Engineer: The target is imidazole glycerol phosphate synthase subunit HisH, from Alphaproteobacteria.

Target sequence: MKIALIDYGSGNLQSAYKALELAGSYKKSKIFLTSKSKDLLKIDKIVLPGVGTFADCMKGLKSLPGMIDTLNEIVLQKKKPFLGICVGMQLLASEGKEKGNHKGLGWIAGKVIKIKKNKKKKVPHMGWNTVKVISKHPILKKKKFESYFVHSYNFICRDKKNILATCDYQQNITAIIGKENIIGTQFHPEKSQKVGLEILKNFICWTY

Starting minibinder: SAVEELRERKDTMDPQEWQAAMRAELGRLEDLAEDAETDEEAQRKIDELFEVLDEWVEVQLAREAAQ

Co-folded model of the target and the binder:
């Protein structure tokens, strides 16, 4: 099995690469770190990581010749399994409100808006927190687990059916989104130890 | 640094004590990021925090591969 990990200049790719490589090792899966859209034509699954701002990540992705068009073809038309991580999940939205208003990929209707600050809960939402699964999905074997979060913006889905899991931070945080072959996690499975590795293994094994 | 000292002791400390110490260092960096006065300062602390998380995962992956 061939899995593309998209390098569009977001940084912090090595831990995602190593975690995917381990998660796929017993299935003889190969992880391809690539910034070239042509490399996606021969792959089975796609992982889009992301750290930093929504705006910077969209700018990086747009700078890669043919990448967005190829992603649209492979993910939306050919239905290849897709995983977005942290900002990589947020880019799936219609728009993001970080550093202005920016159009996202538009694959899962919604908007990415700043987490509400209050006296008890600071921004960014940072640290281990409980993920509660609210909708069945083949990659989600446990109903409740701990994962590592570090983010200042929250994905507000237009259609609540796309919310697969939530996290409480004195407001409802969208922890996992899904639509057909597309999945996204707000937390970092590559940094969430055994639980995160299990999620990555389940994604690699997922037949859509 | 504390993370470098913990890295050097990964094979000689009790594994649960080592993990508790790594978790404590992570918490310290989280507090520093929360107390940051600017977005740029906060981001620098988050970058340090990612290095700690990535090193922690790397040690655990190496331990599992040795089994």
């Amino acid at each position: 099995m061939k899995i593309a990990l998209i390098d569009y200049g977001s940084g912090n790719l090595q831990s995602a690469y190593k975690a995917l490589e381990l998660a796929g090792s017993y299935k003889k899966s190969k992880i391809f770190l690539t910034s070239k859209s042509k490399d996606l034509l021969k792959i089975d699954k796609i992982v889009l990581p992301g750290v930093g701002t929504f705006a910077d990540c969209m700018k990086g992705l747009k700078s890669l010749p043919g990448m967005i068009d190829t992603l649209n073809e492979i993910v939306l038309q050919k239905k290849k399994p897709f995983l977005g991580i942290c900002v990589g999940m947020q880019l799936l939205a219609s728009e993001g409100k970080e550093k202005g208003n920016h159009k996202g990929l538009g694959w899962i209707a919604g908007k990415v808006i700043k987490i509400k600050k209050n006296k008890k809960k600071k921004v960014p939402h940072m640290g281990w927190n409980t993920v509660k699964v609210i909708s069945k999905h083949p990659i989600l074997k446990k109903k409740k687990f701990e994962s590592y979060f570090v983010h200042s913006y929250n994905f507000i889905c237009r259609d609540k059916k796309n919310i697969l899991a939530t996290c409480d931070y004195q407001q409802n945080i969208t922890a996992i989104i899904g639509k057909e072959n597309i999945i996204g996690t707000q937390f970092h499975p590559e940094k969430s130890q055994k639980v995160g590795l299990e999620i990555l293994k389940n994604f690699i094994c997922w037949t859509y | 640094s504390a993370v470098e000292e913990l890295r050097e002791r990964k094979d000689t400390m009790d594994p649960q004590e080592w993990q508790a110490a790594m978790r404590a260092e992570l918490g310290r960096l989280e507090d520093l990021a929360e107390d940051a006065e600017t977005d740029e300062e906060a981001q620098r602390k988050i970058d340090e925090l990612f290095e700690v998380l990535d090193e922690w995962v790397e040690v655990q992956l190496a331990r599992e591969a040795a089994q």

Analyst: Every structure and every change in binding here is a computed prediction, not a measurement.

Engineer: The first step mutates binder Phe50 to Gln and Gln60 to Ser. Phe50 packs against the target's Val51, Val150 and Lys191, while Gln60 grazes its Gln193. What does this do to affinity?

Analyst: It is predicted to reduce it, so the starting design remains the template, the best so far on which each step builds. Ser60 still grazes Gln193, but Gln50 has no lasting contact. A polar amide probably suits the target's valines less well than a ring, though the mutations aren't separated.

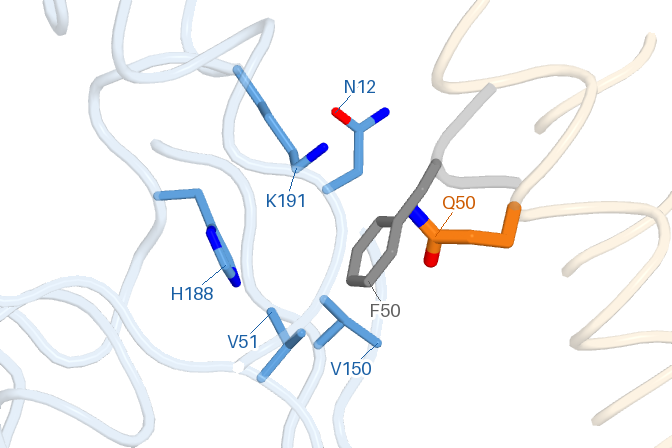
Phe50 to Gln near Val51, Val150 and Lys191, with the old side chain gray, the new one orange and target residues blue. Dashes in these pictures mark polar contacts in a single prediction; the text counts only contacts that most of the models share.

Engineer: Next are Glu30 to Val and Gln60 to Asn. Glu30, on the binder's second helix, lies against target Met126 and Tyr148 and hydrogen-bonds to the tyrosine. Gln60 brushes Gln193. Favourable or unfavourable?

Analyst: Strongly unfavourable in the prediction, and no reliable bound arrangement emerges. Valine is short and cannot make that hydrogen bond, which may contribute, but Asn60 could share the blame.

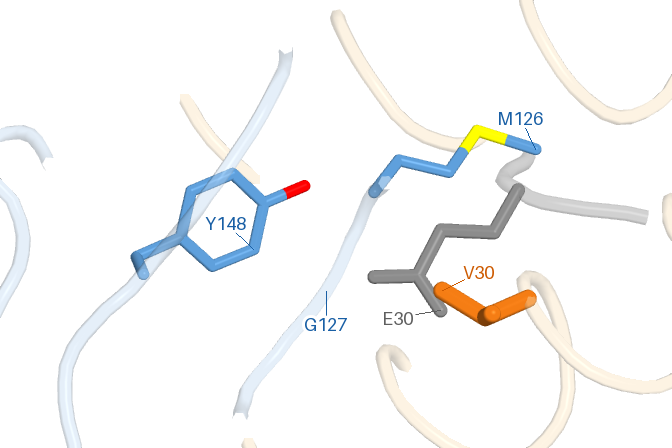
Glu30 to Val, with target Met126 and Tyr148.

Engineer: Leu49, on the binder's third helix, rests on target Met126. True or false: Leu49 to Ser would cost some binding.

Analyst: True, the predicted loss is large, and the binder can't be placed with confidence. Serine is probably too small to cover the methionine, and it also supports a helix less well.

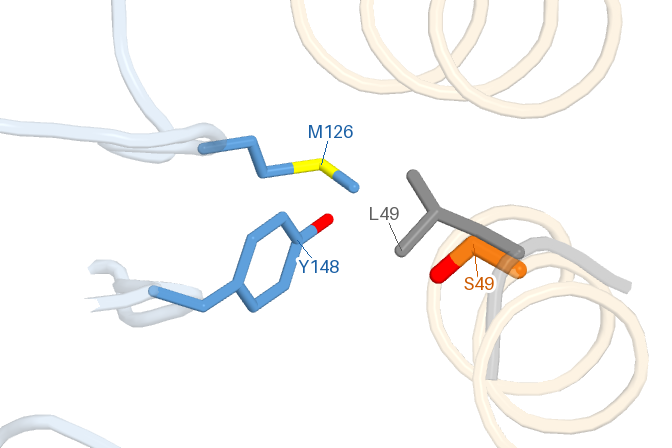
Leu49 to Ser, with target Met126 and Tyr148.

Engineer: Binder Asp54 hydrogen-bonds to target Asn12 and Ser15 and forms a salt bridge with Lys191. Leu61 contacts target Leu22. Rate Asp54 to Trp with Leu61 to Val as positive, negative or null.

Analyst: Null, most likely, by the prediction, so the template stays. The binder sits differently, with Trp54 against the target's Ala19, Leu22, Glu190 and Leu197 and hydrogen-bonded to the Glu190 backbone. Val61 still meets Leu22. New packing may offset the lost polar bonds.

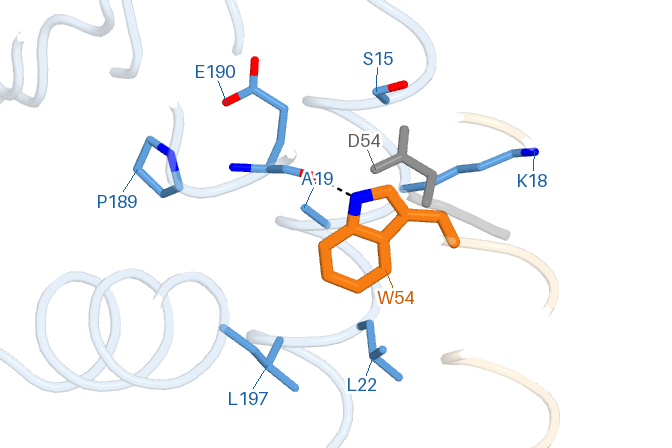
Asp54 to Trp near target Ala19, Leu22, Glu190 and Leu197, with the old binder laid onto the new pose.

Engineer: Binder Leu53 sits against the target's Tyr148 and Lys191, and Glu64 just reaches its Leu22 and Lys194. What do Leu53 to Met and Glu64 to Lys do to affinity?

Analyst: They sharply reduce predicted affinity and leave no dependable model of the complex. Flexible methionine may fit less snugly than leucine, or Lys64 may repel Lys194.

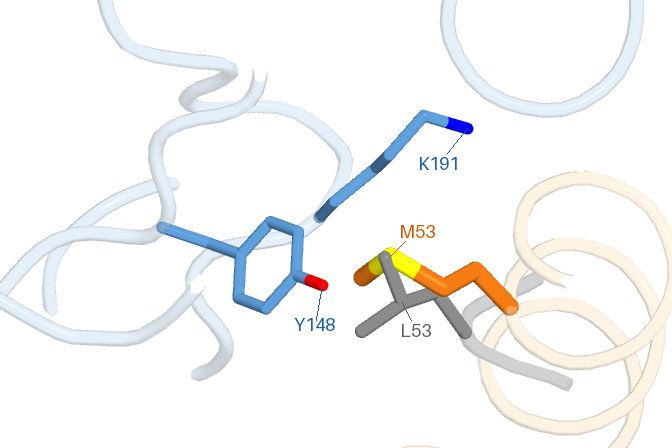
Leu53 to Met, with target Tyr148 and Lys191.

Engineer: Take Glu30 to Gln with Leu61 to Glu, where the old residues meet target Met126 and Tyr148, and Leu22, respectively. Is that favourable or unfavourable?

Analyst: Very unfavourable, as modelled. Gln30 keeps the Met126 contact and the hydrogen bond but stops packing against Tyr148. Binder Leu26 also leaves Tyr148, and Leu49 leaves Met126. Glu61 puts a charge against nonpolar Leu22, another possible cost. Keeping the hydrogen bond is evidently not enough.

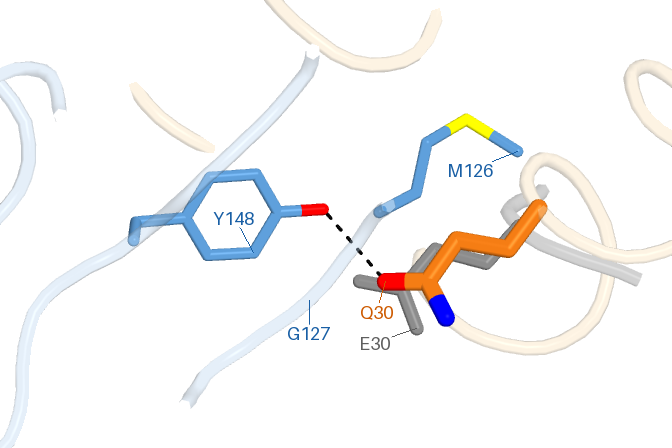
Glu30 to Gln, with target Met126 and Tyr148.

Engineer: Now Phe50 to Lys, at the target's Val51, Val150 and Lys191, and Leu61 to Ile, at its Leu22. True or false: these would cost binding.

Analyst: True, binding is predicted to fall. The binder shifts, Lys50 only skims target Gly52, and Ile61 moves to Gln193. Binder Leu26 and Glu30 stop packing on Tyr148, and Ile46 leaves Val150. A positive charge plausibly fits poorly between valines and a lysine, though Ile61 may contribute.

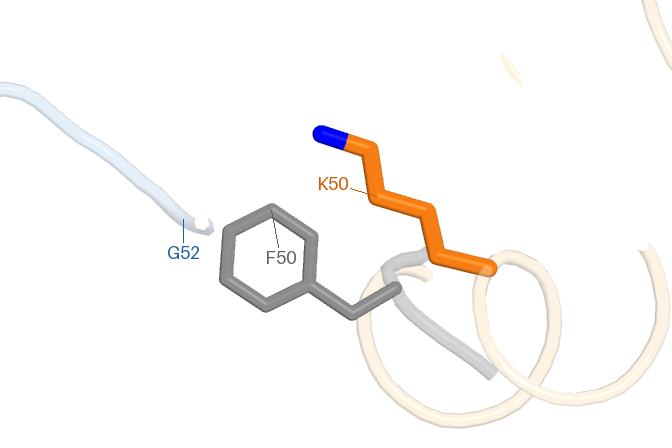
Phe50 to Lys near target Gly52, with the old binder laid onto the new pose.

Engineer: Rate Glu30 to Arg alone, replacing the residue that touches target Met126 and hydrogen-bonds to Tyr148.

Analyst: Most likely negative, with a large predicted drop and no trustworthy placement. This template may depend on the glutamate's contacts, but there is no reliable structure to show why arginine fares so poorly.

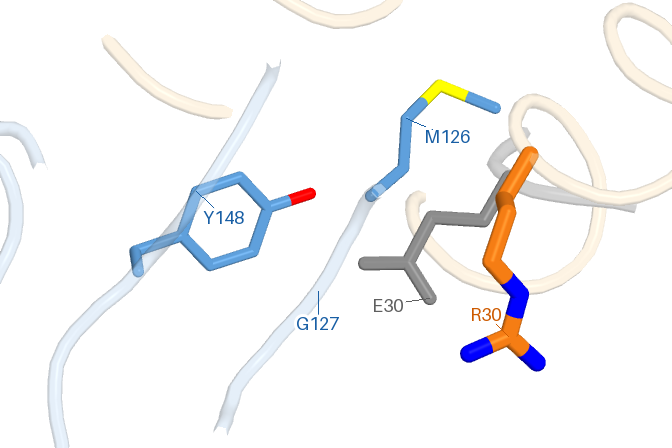
Glu30 to Arg, with target Met126 and Tyr148.

Engineer: What happens to affinity with Leu53 to Val and Glu64 to Ser? Leu53 contacts target Tyr148 and Lys191, while Glu64 is at the fringe by Leu22 and Lys194.

Analyst: The prediction falls steeply, and the bound position is uncertain. Valine has less reach and is less comfortable in a helix. That makes position 53 a suspect, although both its mutations so far come with a change at 64.

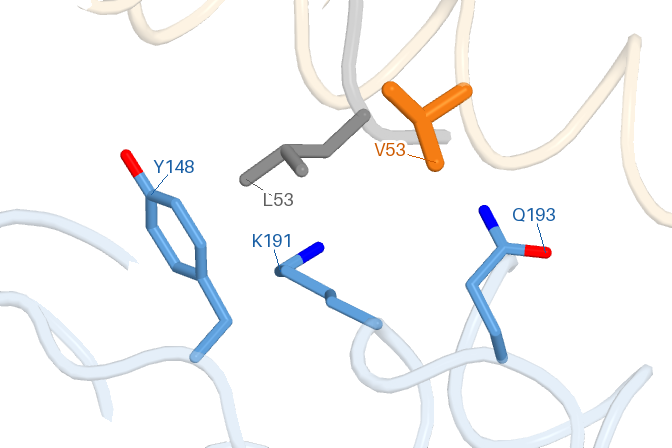
Leu53 to Val near target Tyr148 and Lys191, with the variant laid onto the earlier pose.

Engineer: Then consider Leu53 to Tyr by itself, at that same Tyr148 and Lys191 site. Favourable or unfavourable?

Analyst: Markedly unfavourable in the model. The binder shifts and Tyr53 lands on target Gln193. Binder Gln19 gains hydrogen bonds to Gln193 and the Lys194 backbone, but Ala33 and Leu49 lose Met126, and Ile46 loses Val150. Together, the variants suggest this site prefers leucine's particular size and shape.

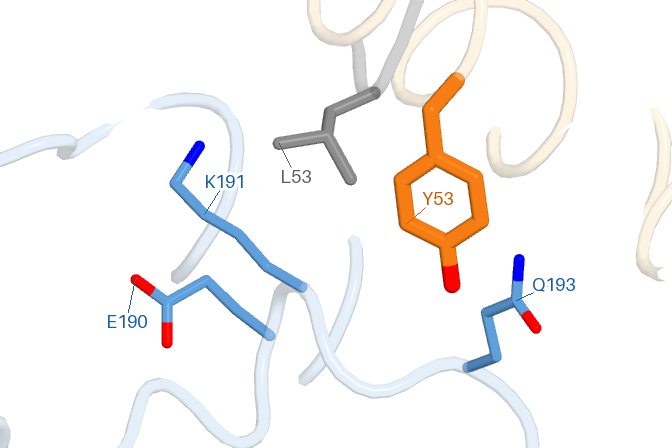
Leu53 to Tyr near target Lys191 and Gln193, with the old binder laid onto the new pose.

Engineer: Phe50 covers target Val51, Val150 and Lys191, and Asp54 bonds to Asn12, Ser15 and Lys191. True or false: Phe50 to Trp with Asp54 to His would cost binding.

Analyst: True, much of the predicted binding is lost. The binder adopts another orientation, with Trp50 against the target's Pro124, Val150 and His151, and His54 against Val51. The bulkier ring, the loss of aspartate's polar bonds, or both could be responsible.

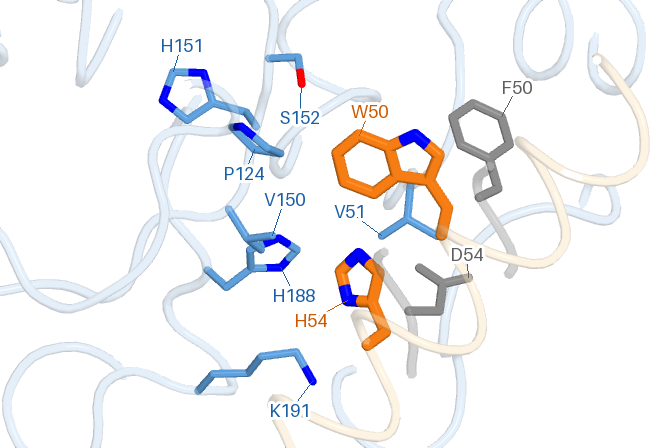
Phe50 to Trp and Asp54 to His near target Val51, Pro124, Val150 and His151, with the old binder laid onto the new pose.

Engineer: Binder Glu34 lies against target Lys122 and Met126, and Gln60 brushes Gln193. Rate Glu34 to Gln with Gln60 to Phe.

Analyst: Most likely positive, with a large predicted gain, and this becomes the template. Gln34 keeps its neighbours and adds hydrogen bonds to target Tyr169 and the Pro124 backbone. Its amide can donate hydrogen bonds, which a charged glutamate cannot. Phe60 lies along Gln193 and Lys194, whose carbon chains offer a ring some surface. Binder Trp56 gains Trp128, Leu61 trades Leu22 for Ala19, and Leu26 leaves Tyr148. Either mutation, or both, could supply the gain.

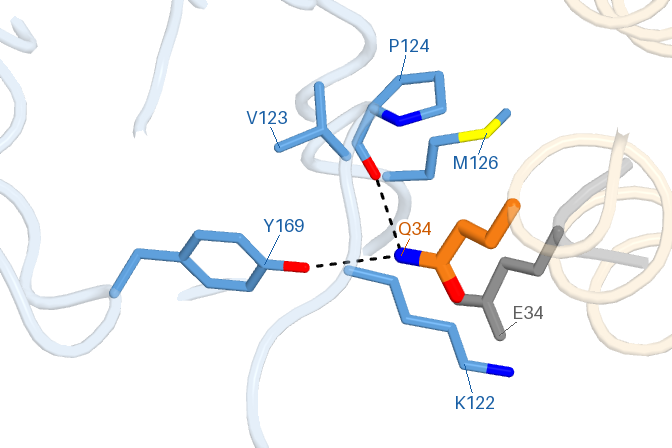
Glu34 to Gln, with target Lys122, Pro124, Met126 and Tyr169.

Engineer: On that template, what do Phe50 to Asn and Ala65 to Ile do to affinity? Phe50 still meets target Val51, Val150 and Lys191, and Ala65 hardly reaches Leu22.

Analyst: They greatly reduce it in the prediction. Ile65 does settle against Leu22, but Asn50 holds no steady contact, and binder Asp54 loses its hydrogen bond to Asn12. The likeliest reading is that a small polar residue leaves the valines uncovered.

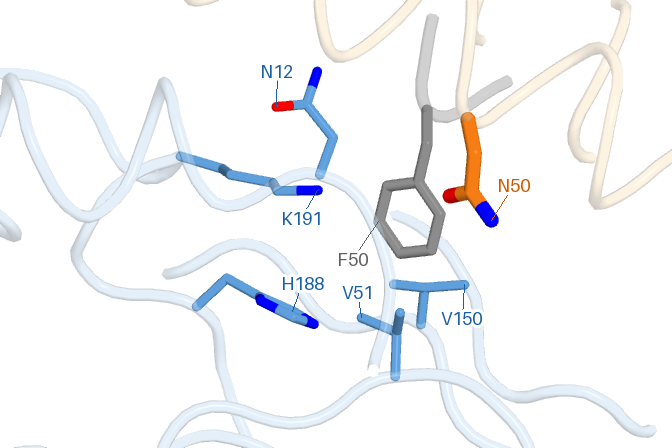
Phe50 to Asn, with target Asn12, Val51, Val150 and Lys191.

Engineer: Glu30 to Arg comes up again, now with Gln34 and Phe60 present. Glu30 still touches target Met126 and hydrogen-bonds to Tyr148. Favourable or unfavourable?

Analyst: Favourable, the prediction says, and Arg30 joins the template. It lies against Met126 and gives up Tyr148. Binder Leu49 picks up Tyr148 and Phe50 gains His188, while Gln34 leaves Met126 and Trp56 leaves Trp128 and Gln193. The contacts don't fully explain the reversal. Perhaps Gln34 and Phe60 hold the binder well enough to make the glutamate's hydrogen bond dispensable.

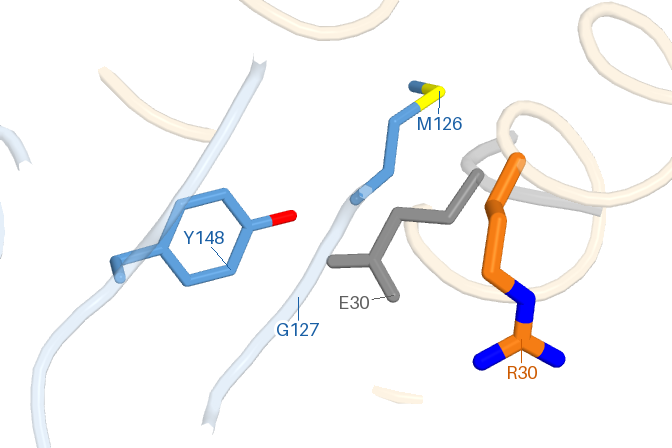
Glu30 to Arg, with target Met126 and Tyr148.

Engineer: Binder Leu49 now contacts target Met126 and Tyr148, and Glu55 has no regular partner on the target. True or false: Leu49 to His with Glu55 to Leu would cost binding.

Analyst: False, it gains predicted binding, and both mutations carry forward. His49 keeps those contacts and adds a hydrogen bond to Tyr148. Unlike serine, it seems to offer polarity with enough bulk. Leu55 makes no steady contact, though an indirect effect can't be excluded. Binder Gln34 gains Val123, while Ile46 loses Val150 and Glu58 loses its salt bridge to Lys18.

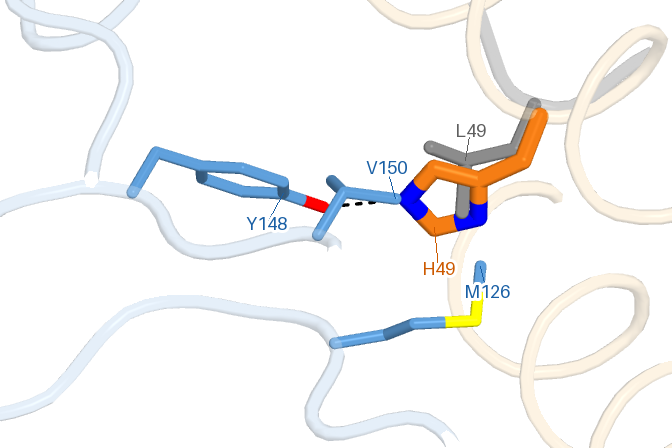
Leu49 to His, with target Met126, Tyr148 and Val150.

Engineer: Rate Leu53 to Pro with Phe60 to Tyr. Leu53 meets target Tyr148 and Lys191, and Phe60 now spans Gln193, Lys194 and Leu197.

Analyst: Most likely negative, with a severe predicted loss and no credible bound structure. Proline probably disrupts the binder's third helix, so this says little about Tyr60.

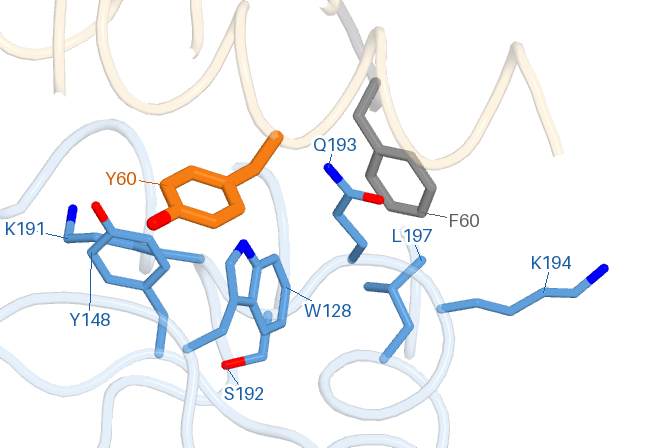
Phe60 to Tyr near target Gln193, Lys194 and Leu197, with the variant laid onto the earlier pose.

Engineer: Which design comes out best overall?

Analyst: The template carrying Arg30, Gln34, His49, Leu55 and Phe60. It is predicted to bind far better than the start, with a confidently modelled interface.

Final sequence: SAVEELRERKDTMDPQEWQAAMRAELGRLRDLAQDAETDEEAQRKIDEHFEVLDLWVEVFLAREAAQ

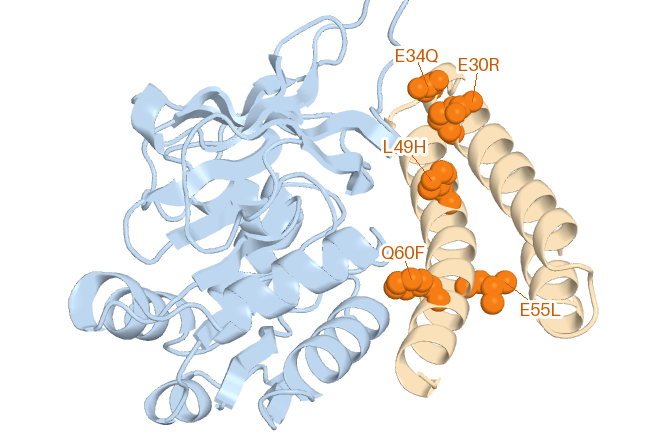
The whole final complex, with the target pale blue, the binder pale orange and side chains that differ from the start as orange spheres.

Engineer: So what does this target want from a binder?

Analyst: The predictions favour a nonpolar centre on the binder's third helix: Phe50 against the target's Val51, Val150, His188 and Lys191, and Leu53 against Tyr148 and Lys191. Beside them, Asp54 bonds to Asn12, Ser15 and Lys191, although a tryptophan-containing variant does about as well in another orientation.

Around target Met126, they favour side chains large enough to cover it, such as Arg30 and His49, the latter also hydrogen-bonding to Tyr148. A hydrogen-bond donor at binder position 34 suits the Pro124 backbone. At the other end, Phe60 and Leu61 supply nonpolar surface around target Leu197. Gln34, Phe60 and His49 each arrive with a second mutation, so their individual worth is inferred.

The predictions argue against serine at 49, polar or charged residues at 50, and replacing leucine at 53, though several of those changes also come in pairs. Position 30 depends on context: arginine is favoured only once Gln34 and Phe60 are in place.